Q: The target is a polymer-forming cytoskeletal protein from an Acidobacteriota bacterium.

Target sequence: MDSNSRAEAPSRLPAGLVVTGEITSDHDLTIDGTFDGQITVPEQHVSISASAKVNAKIIARAVTIAGKVEGSVAAAERVTLASSATVRAHIQTPSIALIEGAQFTGTVDPSRNEAAVHVAKYRQKQA

Starting nanobody, numbered sequentially: QVQLQESGGGLVQPGGSLRLSCAASGTTVSGKSLGWYRQAPGKERELVASIFSFGSTDYAESVEGRFTISRDNVKNTLYLQMNSLKPEDTAMYYCRDSWSDSWGQGTQVTVSS

In silico complex, binder last:
Amino acid sequence: MDSNSRAEAPSRLPAGLVVTGEITSDHDLTIDGTFDGQITVPEQHVSISASAKVNAKIIARAVTIAGKVEGSVAAAERVTLASSATVRAHIQTPSIALIEGAQFTGTVDPSRNEAAVHVAKYRQKQA
Amino acid sequence: QVQLQESGGGLVQPGGSLRLSCAASGTTVSGKSLGWYRQAPGKERELVASIFSFGSTDYAESVEGRFTISRDNVKNTLYLQMNSLKPEDTAMYYCRDSWSDSWGQGTQVTVSS
């Protein structure tokens, strides 16, 4: 069970930090810096700020993008591209919002969702 | 200075196969995220396949099961194996290194109907 009774600030990868790796977390995640790799947080919200550059496979409950993202994004609930976003990705999500000004090149596929599969497997394990 | 050179494109009949190569210099293909994009005439450049720094991959739905991205760290080369090719796969294919913000010059794949 990754639910938590205390109020939690998001985990944060700060601006200026450059990380290559794999992230898992039971907290929401904010990326201000540069990340290359994989983020797997199927029950959490990932926020990618305007300063961030992320080259990754992202699997999350929801993803909000204000910075640069390249790779793939699977969100079980929603992806939001803010006006400052530059995104080149395959996106799997049942709901996407592109705010005016966002730059998107890629595909959106609501019918197949790797994040929904991950959330289902995670909840079976927790049960 | 990062340079990416694609090769392996050509004319192929539907159902055929091609393997694209992207030779890298000034950078390595190991340990980072790389991708293949394609652009058909009159269309936007789209991501086809990605390989991430720890080896996991992702594919556009239109090519999943038919295309395989891989890399050879010794030859410093990224590959795209394309099987069961269809006319809609006709496009210029580009190798992409997001880390250095670099593109190759492209290699043309034409699948005749």
């Amino acid at each position: 069970m990754d639910s938590n009774s205390r109020a939690e600030a998001p985990s944060r990868l700060p601006a200026g930090l450059v990380v290559t790796g794999e992230i898992t977390s039971d907290h929401d995640l904010t990326i201000d810096g540069t990340f290359d790799g994989q983020i797997t947080v199927p029950e959490q919200h990932v926020s990618i700020s305007a300063s961030a550059k992320v080259n990754a496979k992202i699997i999350a409950r929801a993803v909000t993008i204000a910075g640069k993202v390249e790779g793939s994004v699977a969100a079980a609930e929603r992806v939001t591209l803010a006006s400052s976003a530059t995104v080149r990705a395959h996106i799997q999500t049942p709901s996407i919002a592109l705010i005016e000004g966002a730059q998107f090149t890629g595909t959106v596929d609501p019918s197949r969702n790797e994040a929904a599969v991950h959330v289902a497997k995670y909840r079976q394990k927790q049960a | 200075q990062v340079q990416l050179q694609e090769s392996g494109g050509g004319l192929v009949q539907p159902g055929g196969s091609l393997r694209l190569s992207c030779a890298a210099s000034g950078t390595t293909v190991s340990g980072k995220s790389l991708g293949w994009y394609r652009q058909a005439p009159g269309k936007e450049r789209e991501l086809v396949a990605s390989i991430f720094s720890f080896g996991s991959t992702d594919y556009a739905e239109s090519v999943e099961g038919r295309f395989t991205i891989s890399r050879d760290n010794v030859k410093n080369t990224l590959y795209l194996q394309m099987n069961s090719l269809k006319p809609e796969d006709t496009a210029m294919y580009y190798c992409r290194d997001s880390w250095s913000d670099s593109w190759g010059q492209g290699t043309q794949v034409t699948v005749s109907s």

A: All structures and outcomes here are computer predictions, not measurements.

Q: What does the first candidate, D58A in the binder's CDR2, do?

A: Computed binding drops sharply. D58 rests against target S72, close to the similarly charged E114. Alanine might be expected to ease that repulsion, but the candidate has no reliable docked position, so the starting design remains the incumbent.

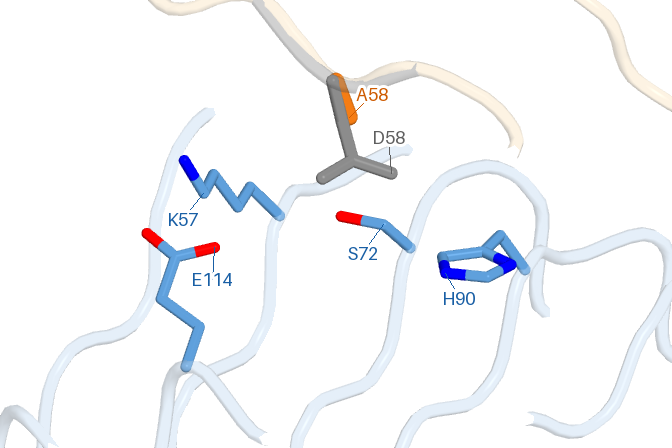
D58A overlaid on the earlier pose, with the old side chain gray, the new one orange, and target K57, S72, H90 and E114 blue. Dashes in these pictures mark polar contacts in a single prediction; the text counts only contacts that most of the models share.

Q: And D58Q?

A: Predicted affinity is again far lower. Glutamine stays polar while removing the charge, yet its complex is also too uncertain to interpret.

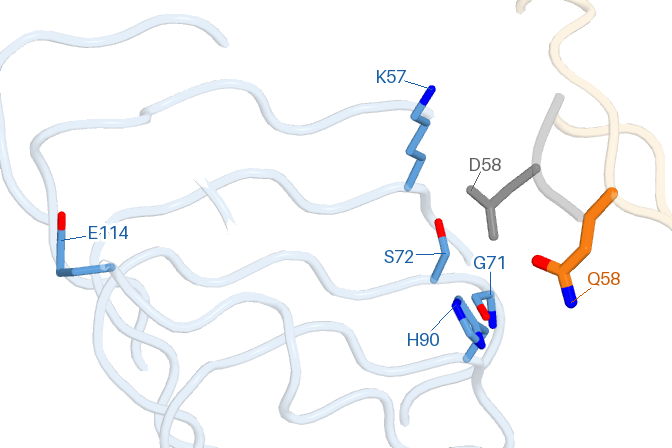
D58Q near target K57, S72, H90 and E114.

Q: What about S33F/F54L, in CDR1 and CDR2?

A: Computed binding goes up, making this the incumbent. S33 hydrogen-bonds to target D36 and the backbone of N55. F33 keeps only the backbone bond to D36, but lies against N55, E70 and G71. L54 retains phenylalanine's contact with target G21 while losing E22, and binder S98 gains a hydrogen bond to N55. Added surface at 33 may help, but neither mutation is tested alone.

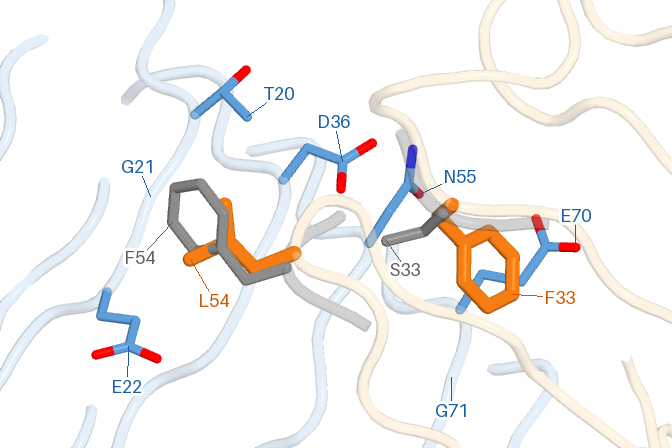
S33F/F54L with target G21, E22, D36, N55, E70 and G71.

Q: How does D58A fare on this background?

A: Predicted affinity is essentially unchanged, so the incumbent stays. Alanine removes the charge near target E114 but only grazes S72, and those effects may cancel.

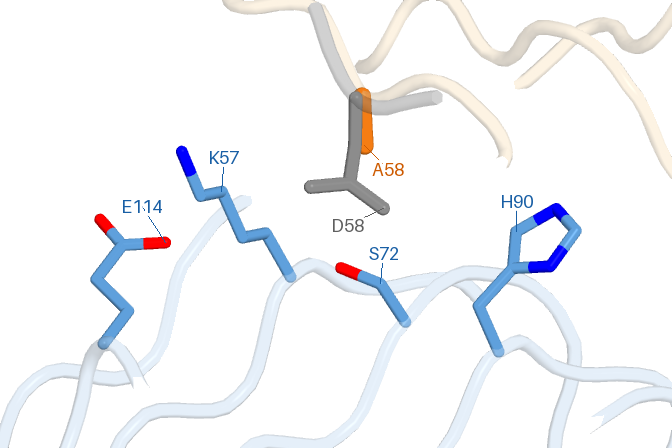
D58A beside target K57, S72, H90 and E114.

Q: What happens with S56N, in CDR2?

A: Predicted affinity is higher, and N56 is kept. Serine hardly reaches target Q38 in the incumbent, whereas the longer asparagine hydrogen-bonds to it, a plausible source of the gain. Binder F52 also picks up target G37, while binder S53 gains contact with T20 and loses a hydrogen bond to D36.

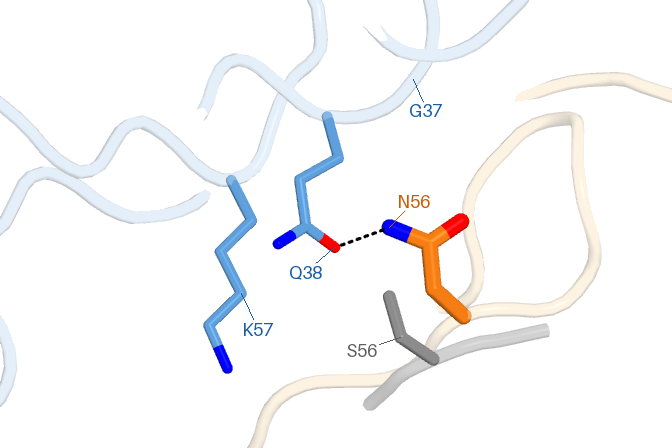
S56N with target G37, Q38 and K57.

Q: And S53F, in the same loop?

A: Computed binding falls steeply, and the mutation is dropped. S53 sits against target T20 and hydrogen-bonds with D36. A ring probably crowds this spot, though no dependable pose emerges to confirm it.

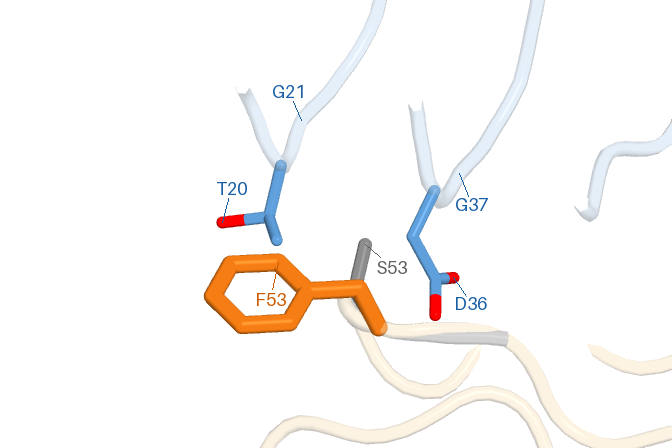
S53F overlaid on the earlier pose, near target T20, G21, D36 and G37.

Q: Next door, what does L54S do?

A: It lowers predicted affinity, so leucine stays. In the incumbent, L54 covers target G21 and E22, while serine makes no lasting contact. This spot seems to need a side chain long enough to reach the surface.

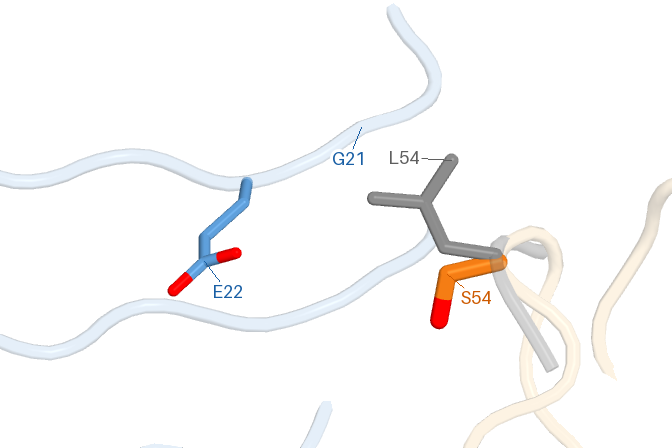
L54S beside target G21 and E22.

Q: What about F33L?

A: Predicted affinity is much lower, and F33 is retained. Leucine preserves the backbone bond to target D36 and the contacts with N55 and E70. The losses lie elsewhere: binder L47 leaves target G71, and binder F52 leaves G37 and N55. The ring may therefore help seat its neighbors.

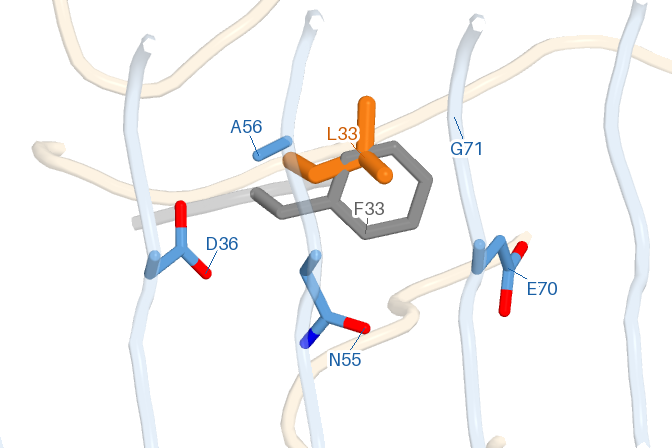
F33L among target D36, N55, A56, E70 and G71.

Q: Back at 58, how does D58N do?

A: Computed binding goes down a long way, leaving the incumbent in place. D58 now forms a salt bridge with target K57 and a hydrogen bond to S72, still near E114. Asparagine loses both and just brushes S72. Binder S53 also loses target T20, and binder S98 its hydrogen bond to E70.

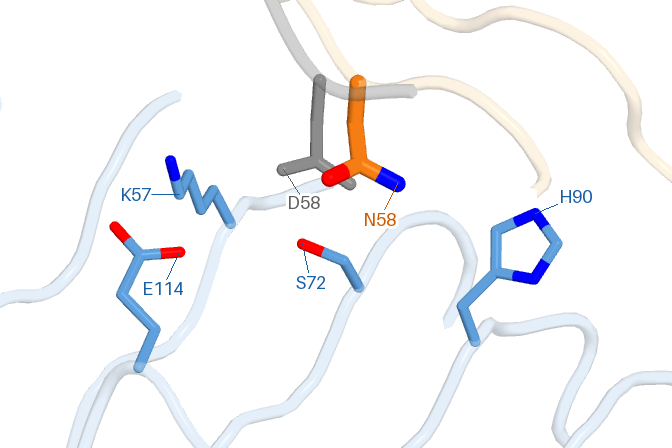
D58N with target K57, S72, H90 and E114.

Q: And D58A on the current incumbent?

A: Computed binding rises, and A58 is carried forward. Alanine also gives up the salt bridge and hydrogen bond, only skimming target K57, S72 and H90, so losing those bonds cannot alone account for asparagine's result. A small, neutral residue may fit better near E114, but the contacts do not explain why alanine's effect varies so much between backgrounds.

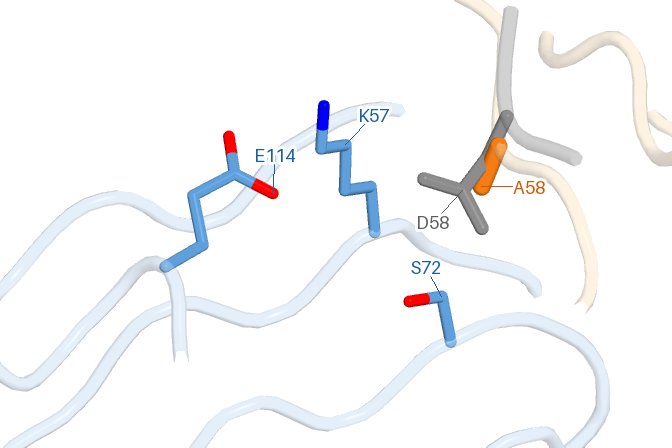
D58A near target K57, S72 and E114.

Q: What comes of F52V/R96W, in CDR2 and CDR3?

A: A large fall in predicted affinity rules the pair out. F52 spans target G37, N55, A56, K57 and G71, and R96 forms a salt bridge with E70, despite the positive R88 nearby. The candidate removes both ring and charge and has no trustworthy pose, so their effects cannot be separated.

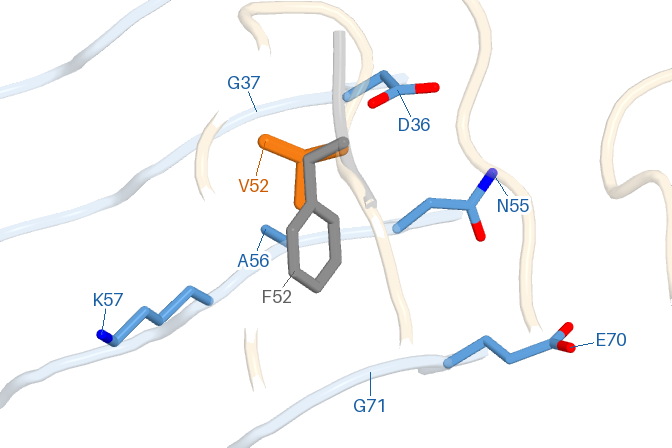
F52V overlaid on the earlier pose, among target G37, N55, A56, K57, E70 and G71.

Q: What about L34M, in CDR1?

A: Predicted affinity improves, and M34 joins the incumbent. Neither residue touches the target consistently, so the contacts offer no explanation. An adjustment of the nanobody's own packing beside F33 is one possibility.

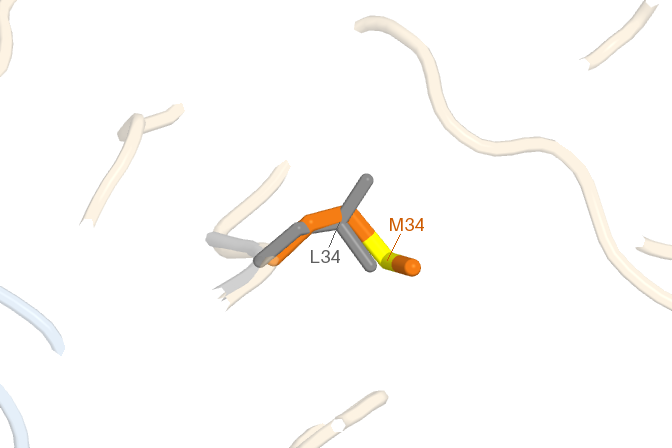
L34M, with no target residue close enough to be drawn.

Q: How does N56I/W99F turn out?

A: Computed binding is far lower, and neither mutation is kept. Binder N56 hydrogen-bonds to target Q38 and the G37 backbone, whereas isoleucine merely leans on Q38. In CDR3, W99 covers target V18, T34 and D36 and hydrogen-bonds to D36; the smaller phenylalanine, lacking a donor, only grazes K53. Binder L54 loses E22 as well. Either mutation could be responsible.

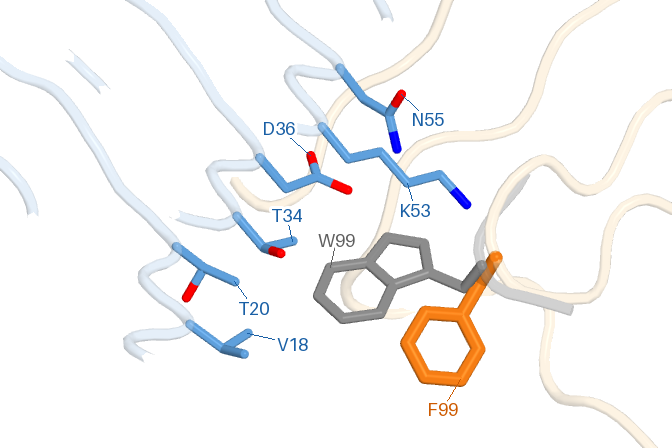
W99F with target V18, T34, D36 and K53.

Q: And S98V, also in CDR3?

A: Predicted affinity plunges, so serine stays. S98 hydrogen-bonds to target N55 and E70, and through its backbone to K53. Valine has no hydroxyl and adds branched bulk, a likely mismatch for this polar site, although its placement is uncertain.

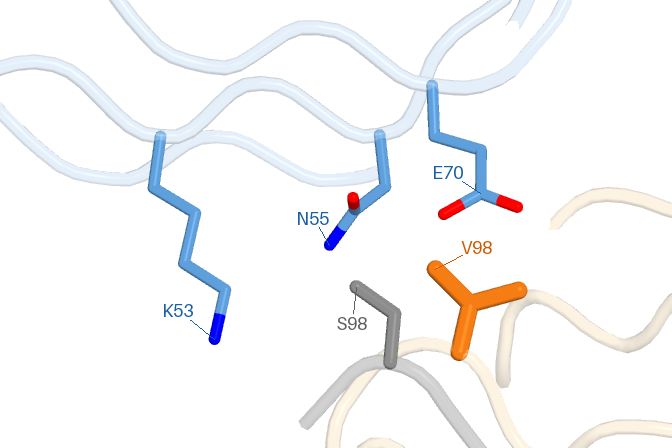
S98V beside target K53, N55 and E70.

Q: What does F52W do?

A: Computed binding goes down heavily, and F52 remains. Phenylalanine lies on a patch that includes target G37, A56 and G71, whose minimal side chains let a ring approach closely. Tryptophan may be too large there, but the prediction settles on no clear complex.

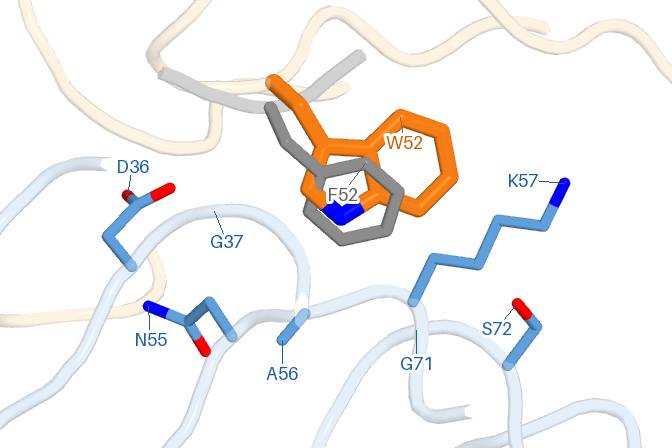
F52W among target G37, N55, A56, K57 and G71.

Q: What about L54M?

A: Predicted affinity holds about level, and the incumbent stands. Methionine keeps leucine's contact with target G21 but not E22, and binder A60 loses its backbone hydrogen bond to H90. Compared with serine, it suggests that a sizeable nonpolar side chain matters more than the exact shape.

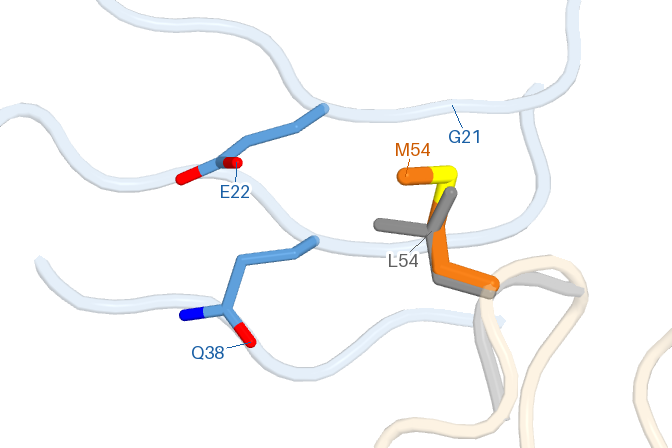
L54M near target G21, E22 and Q38.

Q: And S53D?

A: Computed binding is much weaker, so S53 is retained. Serine hydrogen-bonds to both the side chain and the backbone of target D36, and aspartate would put a negative charge beside that acid. No reliable pose results, but together with S53F this points to a need for something small and neutral.

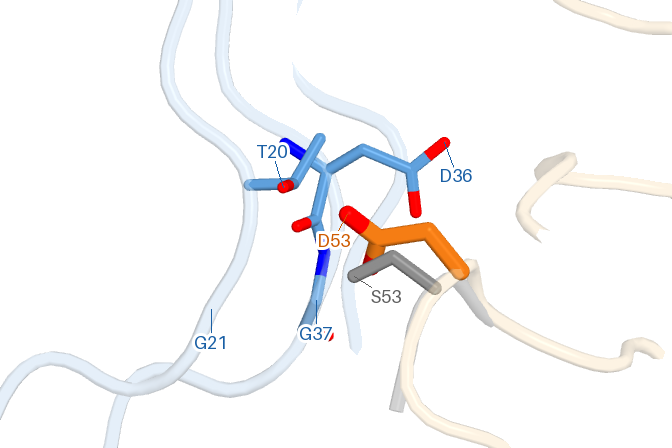
S53D overlaid on the earlier pose, near target T20, G21, D36 and G37.

Q: Which design is best overall?

A: The one carrying S33F/L34M/F54L/S56N/D58A. Its predicted affinity is far higher than the starting design's, and its interface is modelled with confidence.

Final sequence: QVQLQESGGGLVQPGGSLRLSCAASGTTVSGKFMGWYRQAPGKERELVASIFSLGNTAYAESVEGRFTISRDNVKNTLYLQMNSLKPEDTAMYYCRDSWSDSWGQGTQVTVSS

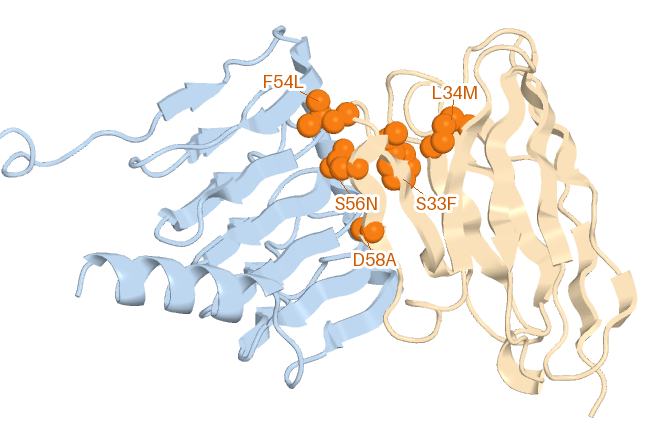
The final complex, with the target pale blue, the binder pale orange and the side chains that differ from the start as orange spheres.

Q: What does this target want from a binder?

A: The predictions favor rings laid across its strands, surrounded by well-placed hydrogen bonds. Phenylalanine suits binder position 33, against target N55 and E70, and position 52, over G37, A56 and G71. Position 54 prefers leucine or methionine over G21. Serine fits at 53, by D36, and at 98, between N55 and E70, while asparagine at 56 reaches Q38.

Binder W99 on target V18, T34 and D36, and binder R96 paired with E70, look worth keeping, though each is changed only alongside another mutation. The framework adds Y37 at target E70, and L47 and A60 at H90. Methionine at 34 is favored without steady contact, and alanine at 58 only once the other CDR1 and CDR2 mutations at 33, 54 and 56 are present.

The predictions argue against bulk or negative charge at 53, tryptophan at 52, leucine at 33, serine at 54, valine at 98 and the amide side chains tried at 58.